Student: The binder, a nanobody, covers a patch where strands, loops and helices meet on the DNA mismatch repair protein MutT, or possibly one domain of it.

The target sequence is: MKVSTLCYINDGFKTLMLHRTKKENDMHKGKWNGLGGKLESGESPEECVKREVFEESGLKISSPILRGIITFPEFDTQNDWLVFIYTTNKFKGKLIESDEGDLDWIPNQKINTLNLWEGDKIFMEWLQKEKFFSAKFIYKKGVLKNYNVIFY

The starting nanobody is: QVQLQESGGGLVQAGGSLRLSCAASGRLSSLYLVGWFRQAPGKEREFVTAINVKGDSTNYADSVKGRFTISRDNAKNTAYLQMNSLKPEDTAVYYCAGTRVFPTDNPGTWTYWGQGTQVTVSS

Structure prediction before any mutation:
């Protein structure tokens, strides 16, 4: 099982999104994502999300809020993924160029017009709720087949 | 909990000005956005303007751009709406609103609401 973090940095009106364009063997190529990556040995999810956001964007975030967790069985055909979903509106610094693609501030109401994973369109709506979520999203060959969610 | 209370509404002639206030009973700085919606009789509640927690970014509905200005003073727990060059079409109940979550212009994504204050613009 692979464990990762995903963070949506939001200034109230716009969300920082990464358009995955720059790596050849990227399963996310052409998609827009939040910022994040895999936990390193010994990291907590909070340590990971701060490190990955800084490495990808140059921004130092504080007080990331854990919104939910999502299991993606066999997302890359070989591995199950467990993803910790964070948001924050507390950030400092200037954007740098990302090695993985192009960073852009996207108006919140336009996010659903982007080329997102279909499951991302679903759980990003849950970020508008003041409830923690635990979910499972089942993809086969890049196509969302089924999901379920529990809100706490 | 944040509770919001509007004040400053009233009757004003077209071309006039009015300043609305929104006082918070909790910490205004706990809100990602604070803003204003309005509802004319027989119409849906519509977005007017919002300002982020830092006060450095704003959004305005097209119908009010250049005439209305939102501001917030987190130390005084108050947000303001300066309305200039008022038109009869601006007649509505004005609601202060706030949210702590990932907001949009949709009123349903906003959590905290005041009771409303009437603004009437006579021709």
């Amino acid at each position: 099982m692979k464990v990762s973090t995903l963070c949506y940095i939001n200034d109230g009106f716009k969300t920082l999104m990464l358009h995955r364009t720059k790596k050849e063997n990227d399963m996310h190529k052409g998609k827009w994502n939040g910022l994040g990556g895999k936990l390193e040995s010994g990291e907590s999810p909070e340590e990971c999300v701060k490190r990955e956001v800084f490495e990808e964007s140059g921004l130092k975030i504080s007080s990331p809020i854990l919104r939910g967790i999502i299991t993606f069985p066999e997302f890359d055909t070989q591995n199950d993924w467990l993803v910790f979903i964070y948001t924050t509106n507390k950030f400092k610094g200037k954007l740098i160029e990302s090695d993985e693609g192009d960073l852009d501030w996207i108006p919140n109401q336009k996010i659903n017009t982007l080329n997102l994973w279909e499951g991302d369109k679903i759980f990003m709506e849950w970020l508008q709720k003041e409830k923690f979520f635990s979910a499972k999203f089942i993809y086969k060959k890049g196509v969302l087949k089924n999901y379920n969610v529990i809100f706490y | 909990q944040v509770q919001l209370q509007e004040s400053g509404g009233g009757l004003v002639q077209a071309g006039g000005s009015l300043r609305l206030s929104c006082a918070a009973s909790g910490r205004l700085s706990s809100l990602y956005l604070v803003g204003w919606f309005r509802q004319a009789p027989g119409k849906e509640r519509e977005f007017v303007t919002a300002i982020n927690v830092k006060g450095d970014s704003t959004n305005y509905a097209d119908s009010v751009k250049g005439r209305f200005t939102i501001s917030r003073d987190n130390a005084k727990n108050t947000a303001y709406l300066q309305m200039n060059s008022l038109k009869p079409e601006d007649t509505a109940v004005y609601y202060c609103a706030g949210t702590r979550v990932f907001p949009t212009d949709n009123p349903g994504t906003w959590t905290y609401w005041g009771q409303g204050t009437q603004v009437t613009v006579s021709s």

How should I read the results?

Tutor: All structures and binding effects are computed, and none is measured. Numbering runs sequentially along each chain, without an antibody scheme. Each design mutates the current lead, initially the starting nanobody, and is compared with it.

Student: What does Asn52Ser do in CDR2?

Tutor: Predicted binding is much weaker. Asn52 hydrogen-bonds to the backbone of target Asp11 and lies against target Phe13. The serine design has no reliable pose, perhaps because the shorter side chain cannot reach that backbone.

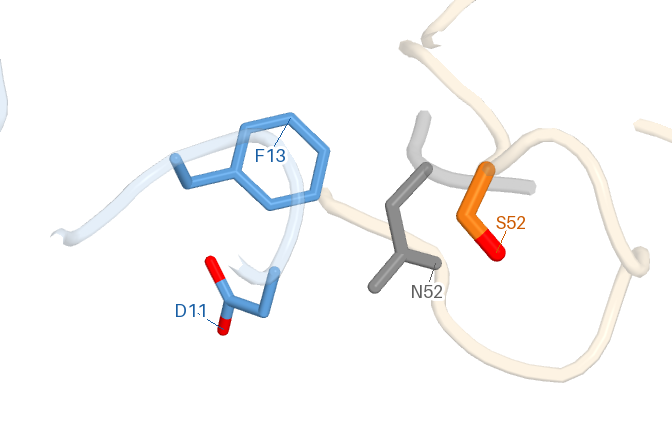
Asn52Ser near target Asp11 and Phe13, with the old side chain gray, the new one orange and target residues blue. Here and below, any dashes link polar atoms that lie close in one sampled model; the description keeps to bonds found in a majority of the models.

Student: And Leu33Ile in CDR1 with Phe102Ile in CDR3?

Tutor: The pair is predicted to destabilize the complex greatly, leaving its arrangement uncertain. Leu33 normally covers target Gly12 and Phe13, while Phe102 nestles among target residues including Tyr8, Thr15, Ile111 and Leu127. Isoleucine branches close to the backbone and may fit either site poorly, but the effects cannot be separated.

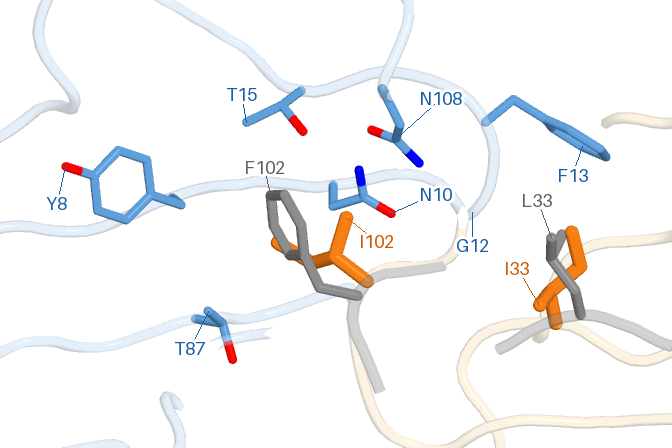
Phe102Ile and Leu33Ile with target Tyr8, Gly12, Phe13 and Thr15.

Student: What about Arg100Thr in CDR3?

Tutor: Predicted binding is stronger, and this becomes the current lead. Arginine only grazes target Glu130 despite their opposite charges, whereas threonine rests against it and forms a hydrogen bond. Binder Tyr32 also gains contact with target Thr88, and binder Thr104 with target Asn108 and Gln109, although binder Lys54 loses a hydrogen bond. A shorter side chain may let the loop settle better.

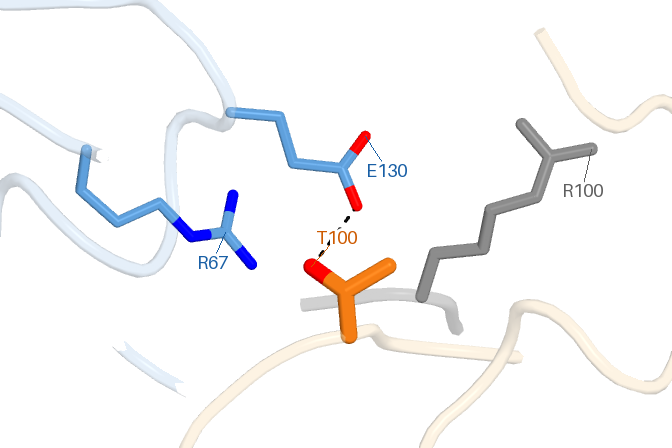
Arg100Thr beside target Arg67 and Glu130.

Student: How do Tyr32His in CDR1 and Pro103Thr in CDR3 fare?

Tutor: Together they give weaker predicted binding. Histidine trades tyrosine's hydrogen bonds to target Thr87 and Thr88 for bonds to target Asn10, Gly12 and Asn89. Thr103 keeps proline's backbone bond to target Asn108, but neighboring Phe102 loses target Thr15 and Met124. Either mutation could be responsible.

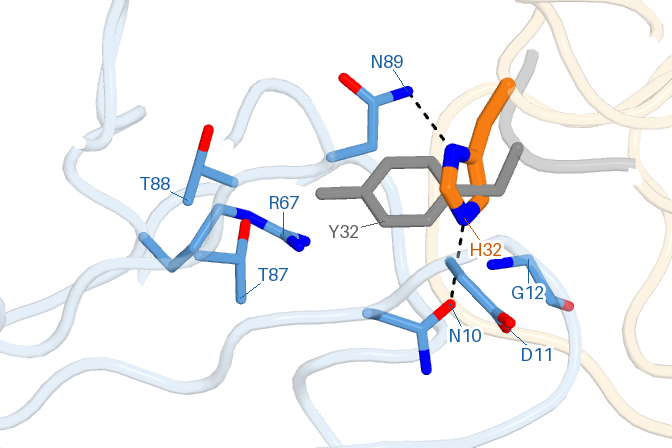
Tyr32His among target Asn10, Gly12, Thr87, Thr88 and Asn89.

Student: What happens with Val101Ile in CDR3?

Tutor: It is predicted to destabilize the complex. Valine touches target Leu127, and the larger isoleucine reaches target Thr87 and Gln128 as well, so the contacts do not explain the loss.

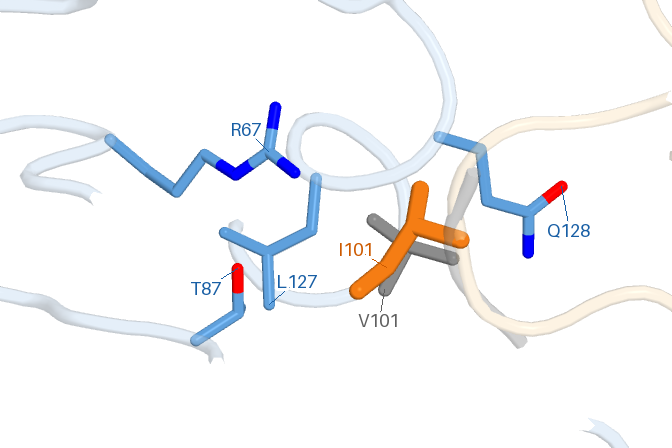
Val101Ile near target Thr87, Leu127 and Gln128.

Student: And Pro103Ala by itself?

Tutor: Predicted binding becomes far weaker. The backbone bond to target Asn108 survives, but binder Tyr32 loses its hold on target Asn10 and Thr88. With this lead's neighboring residues, proline's rigid ring may help position the binding loops.

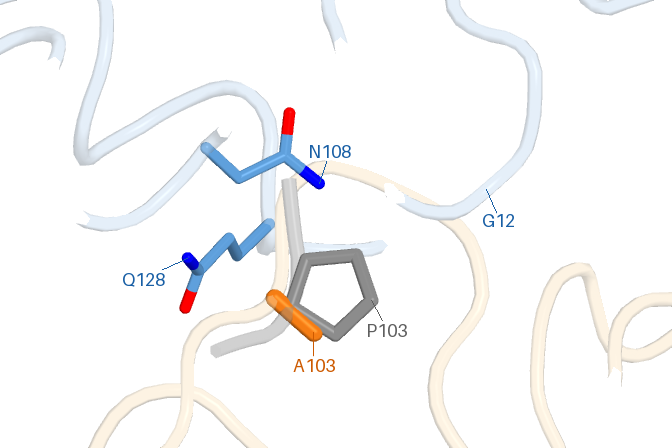
Pro103Ala with target Gly12, Asn108 and Gln128.

Student: What comes of Ser57Ala in CDR2 plus Thr109Ser in CDR3?

Tutor: This design has weaker predicted binding. Alanine still meets target Phe13, as serine does. Lacking threonine's methyl group, Ser109 only brushes target Gln128, and binder Thr104 slips off target Asn108. That lost packing may matter, though neither mutation is isolated.

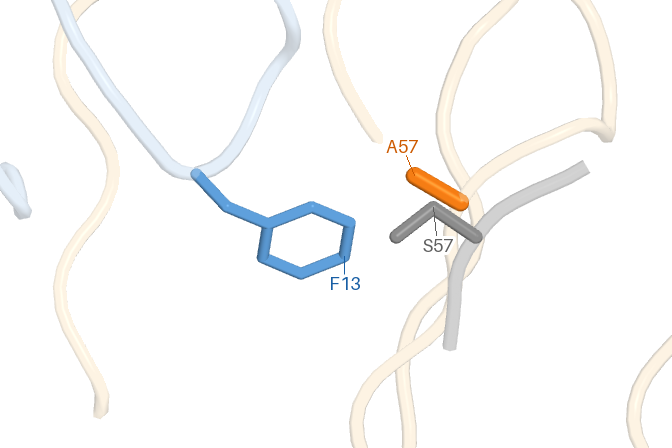
Ser57Ala beside target Phe13.

Student: How about Tyr32Arg?

Tutor: A large destabilization of the complex is predicted, with no dependable pose. Tyrosine lies against target Asn10, Thr88 and Asn89 and hydrogen-bonds to target Thr87 and the Thr88 backbone. A flexible, charged arginine probably cannot reproduce that pairing of a flat ring and a precisely placed hydroxyl.

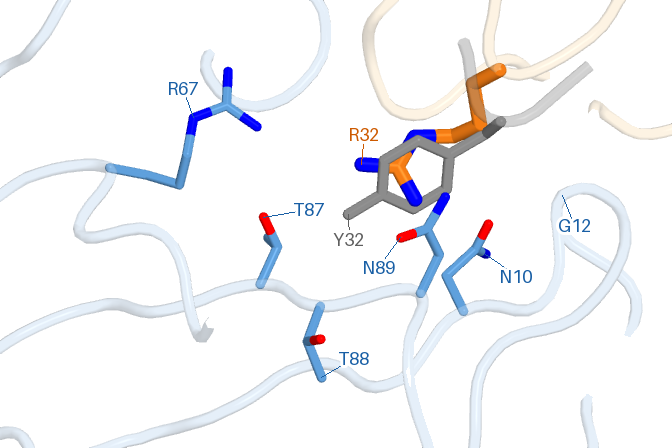
Tyr32Arg near target Asn10, Arg67, Thr87, Thr88 and Asn89.

Student: What if the mutation is Phe102His?

Tutor: Predicted binding is far weaker, and the nanobody cannot be placed with confidence. In the current lead, phenylalanine contacts target Tyr8, Asn10, Thr15, Met124 and Leu127. This largely hydrophobic pocket probably suits a smaller, polar ring poorly.

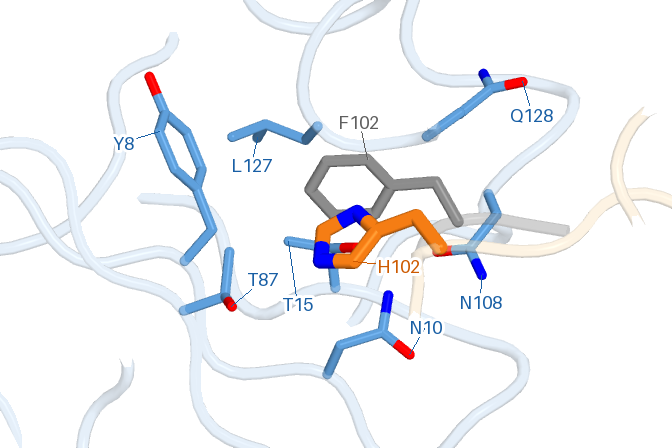
Phe102His among target Tyr8, Asn10, Thr15 and Leu127.

Student: What about combining Val101Ile, Pro103Ala and Thr109Ser?

Tutor: The combination is predicted to stabilize the complex, and all three carry forward in the current lead. Ile101 keeps target Leu127, adds target Asn10 and Thr87, and bonds through its backbone to target Gln128. Ala103 retains the bond to target Asn108, while Ser109 only skims target Gln128. Binder Phe102 gains target Ile111 and Gln128, although Thr100 loses its bond to target Glu130.

Each mutation appears in an earlier, less favorable design, so their effects seem interdependent. Perhaps removing proline lets the loop accommodate the larger isoleucine.

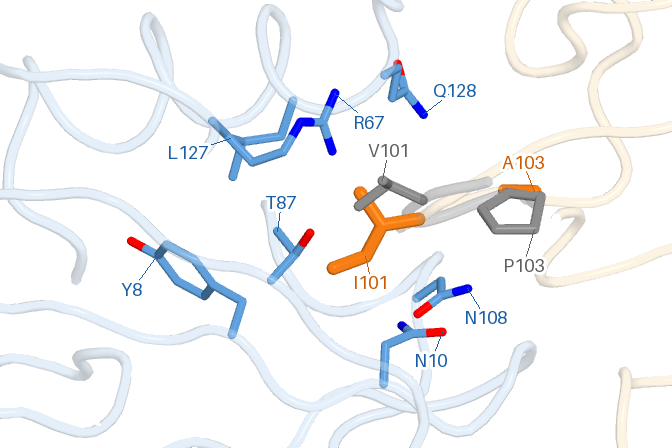
Val101Ile and Pro103Ala with target Asn10, Thr87, Asn108, Leu127 and Gln128.

Student: What do Thr99Val, Asp105Trp and Ser109Thr do, all in CDR3?

Tutor: They make predicted binding much weaker. Position 99 has no lasting target contact either way. Trp105 reaches target Phe13, unlike aspartate, and Thr109 restores packing against target Gln128, but Ile101 loses its backbone bond to that glutamine. The loop may be distorted, with no single mutation clearly responsible.

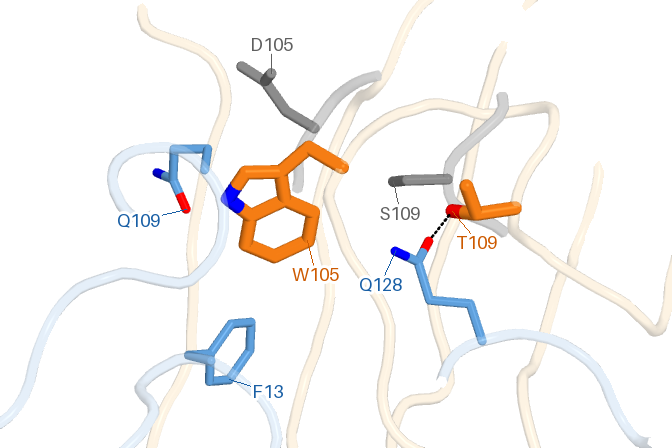
Asp105Trp and Ser109Thr with target Phe13, Gln109 and Gln128.

Student: And Tyr112Leu, at the end of CDR3?

Tutor: Predicted binding is essentially unchanged, so the current lead stays. Tyrosine hydrogen-bonds to target Glu130, while leucine makes no persistent contact, and binder Tyr32 loses a bond to the backbone of target Asn89. Both bonds appear dispensable here.

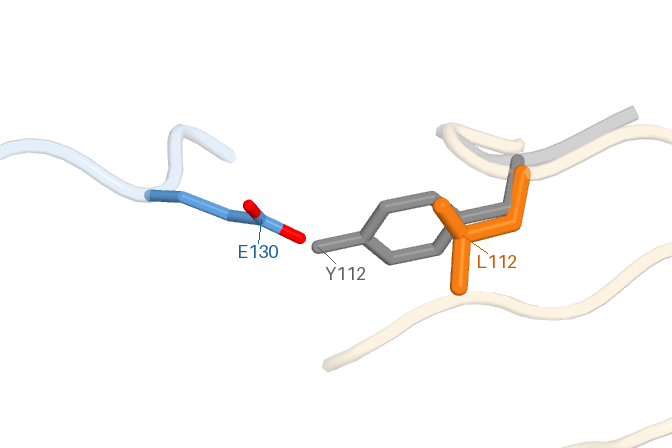
Tyr112Leu near target Glu130.

Student: How does Thr104Ile in CDR3 turn out?

Tutor: It yields stronger predicted binding and joins the current lead. Both side chains rest on Asn108 and Gln109 in a target helix, but isoleucine may cover their nonpolar portions better. In the binder's CDR1, Ser30 now bonds to target Glu130, the Leu31 backbone bonds to target Asn89, and Tyr32 touches target Gly12. Binder Tyr32 and Ile101 give up bonds to target Asn89 and Gln128, respectively, so the effect may extend beyond local packing.

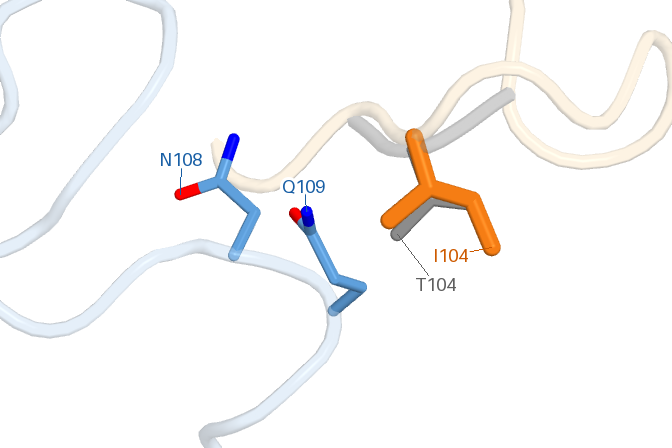
Thr104Ile beside target Asn108 and Gln109.

Student: What about Leu33Val, Ala103Asn and Tyr112Lys together?

Tutor: They are predicted to destabilize the complex severely. Valine still touches target Gly12 and Phe13, and lysine forms a salt bridge with target Glu130. However, Asn103 meets target Gln128 and drops the backbone bond to target Asn108, while binder Thr100 loses its bond to the target Gln128 backbone. The new charge pair apparently cannot offset the other changes.

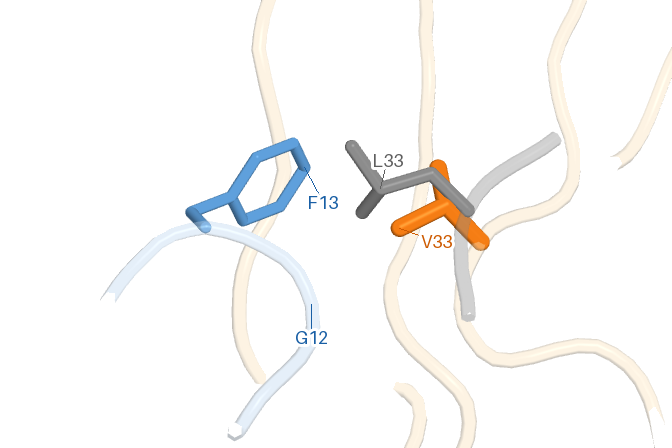
Leu33Val beside target Gly12 and Phe13.

Student: And Arg27Gln in CDR1 with Tyr32Phe and Tyr112Phe?

Tutor: Much weaker binding is predicted, and no trustworthy pose emerges. Arg27 hardly touches target Glu130 to begin with. Both phenylalanines lack tyrosine's hydroxyl, the likely source of hydrogen bonds from position 32 to target Thr87 and Thr88 and from 112 to target Glu130. Since Tyr112Leu is tolerated, position 32 is the likelier cause, though that remains an inference.

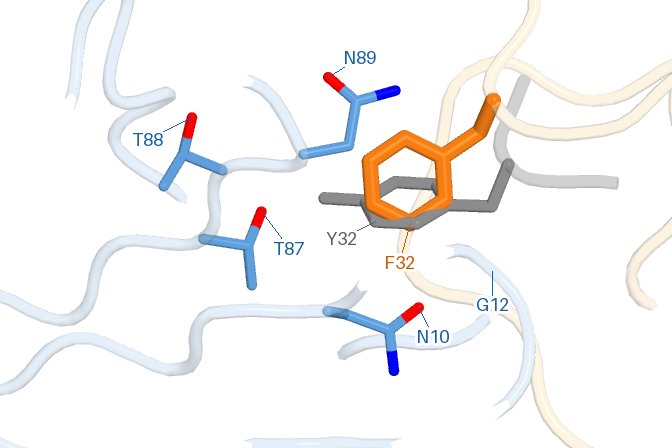
Tyr32Phe among target Asn10, Gly12, Thr87, Thr88 and Asn89.

Student: What is the result of Tyr32Phe with Thr100Arg and Ile101Val?

Tutor: Predicted binding is again far weaker. Phe32 keeps contact with target Asn10, Gly12 and Asn89, but the bonds to target Thr87 and Thr88 vanish. Arg100 loses threonine's bond to the target Gln128 backbone. Val101 leaves target Asn10, Thr87 and Leu127 for target Arg67 and residues 128 to 130. Both loops seem to sit differently, so the loss cannot be assigned to one mutation.

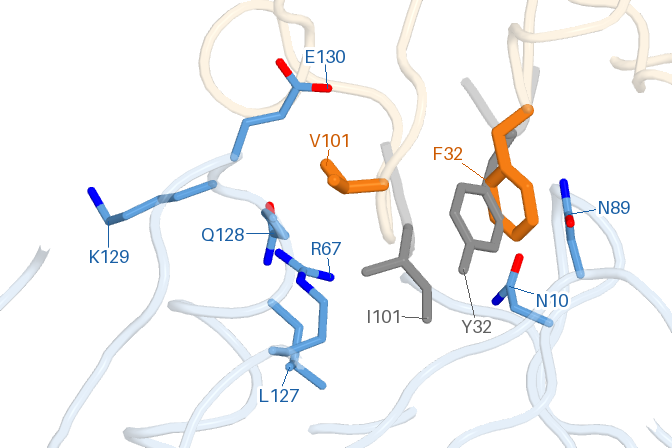
Tyr32Phe and Ile101Val with target Asn10, Arg67, Asn89 and Leu127 through Glu130.

Student: What does Leu33His do alone?

Tutor: It is predicted to destabilize the complex greatly, and the docking becomes uncertain. Leucine offers a nonpolar surface to target Gly12 and Phe13, which a rigid, polar histidine ring probably matches poorly.

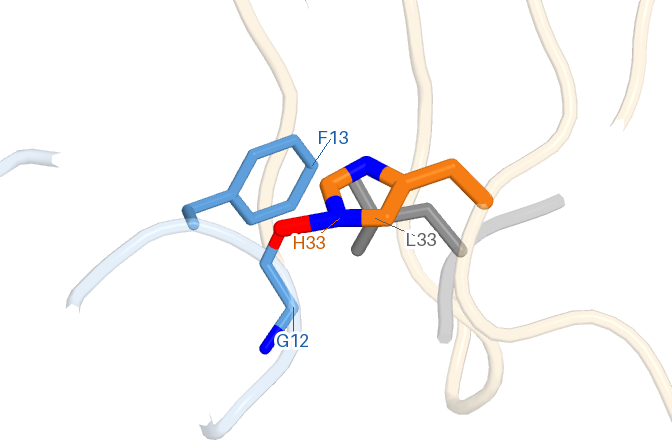
Leu33His next to target Gly12 and Phe13.

Student: And Thr100Leu with Tyr112Phe?

Tutor: Predicted binding is stronger, and both enter the current lead. Leucine gives up threonine's bond to the target Gln128 backbone but lies along target Gln128, Lys129 and Glu130, plausibly against their hydrocarbon portions. Phe112 stays against target Glu130 without a hydrogen bond. Binder Ile101 gains target Tyr8, and binder Thr111 and the Phe102 backbone form bonds with target Gln128, while Ser30 loses its bond to target Glu130. The gain belongs to the pair.

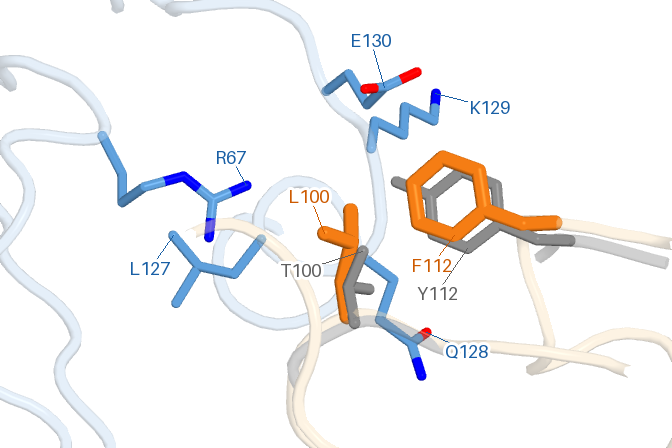
Thr100Leu and Tyr112Phe with target Arg67 and Leu127 through Glu130.

Student: Which design is best overall?

Tutor: That last one, with a confidently modelled interface and much stronger predicted binding than the start. It carries Arg100Leu, Val101Ile, Pro103Ala, Thr104Ile, Thr109Ser and Tyr112Phe, all in CDR3.

Its sequence is: QVQLQESGGGLVQAGGSLRLSCAASGRLSSLYLVGWFRQAPGKEREFVTAINVKGDSTNYADSVKGRFTISRDNAKNTAYLQMNSLKPEDTAVYYCAGTLIFAIDNPGSWTFWGQGTQVTVSS

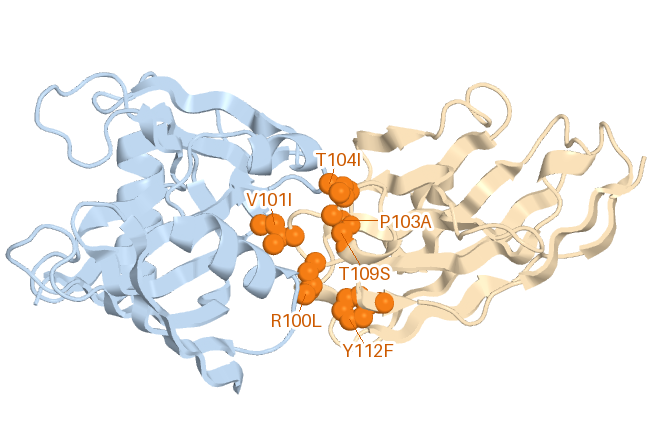
The whole final complex, with the target pale blue, the binder pale orange and side chains that differ from the start as orange spheres.

Student: So what does this target want from a binder?

Tutor: The predictions favor keeping four binder anchors. Phe102 puts a nonpolar ring in the pocket lined by target Tyr8, Ile111, Met124 and Leu127. Tyr32 supplies a ring and hydroxyl at target Thr87 and Thr88. Leu33 covers target Gly12 and Phe13, and Asn52 offers an amide to the target Asp11 backbone.

Around these, they favor hydrophobic binder side chains, even against polar surface: Leu100 along target residues 128 to 130, Ile104 on target Asn108 and Gln109, and Ile101 by target Leu127 when accompanied by Ala103 and Ser109. Binder position 112 appears not to need a hydrogen bond to target Glu130.

They disfavor histidine at binder positions 33 and 102, arginine at 32 and 100, serine at 52, and making either Val101Ile or Pro103Ala alone.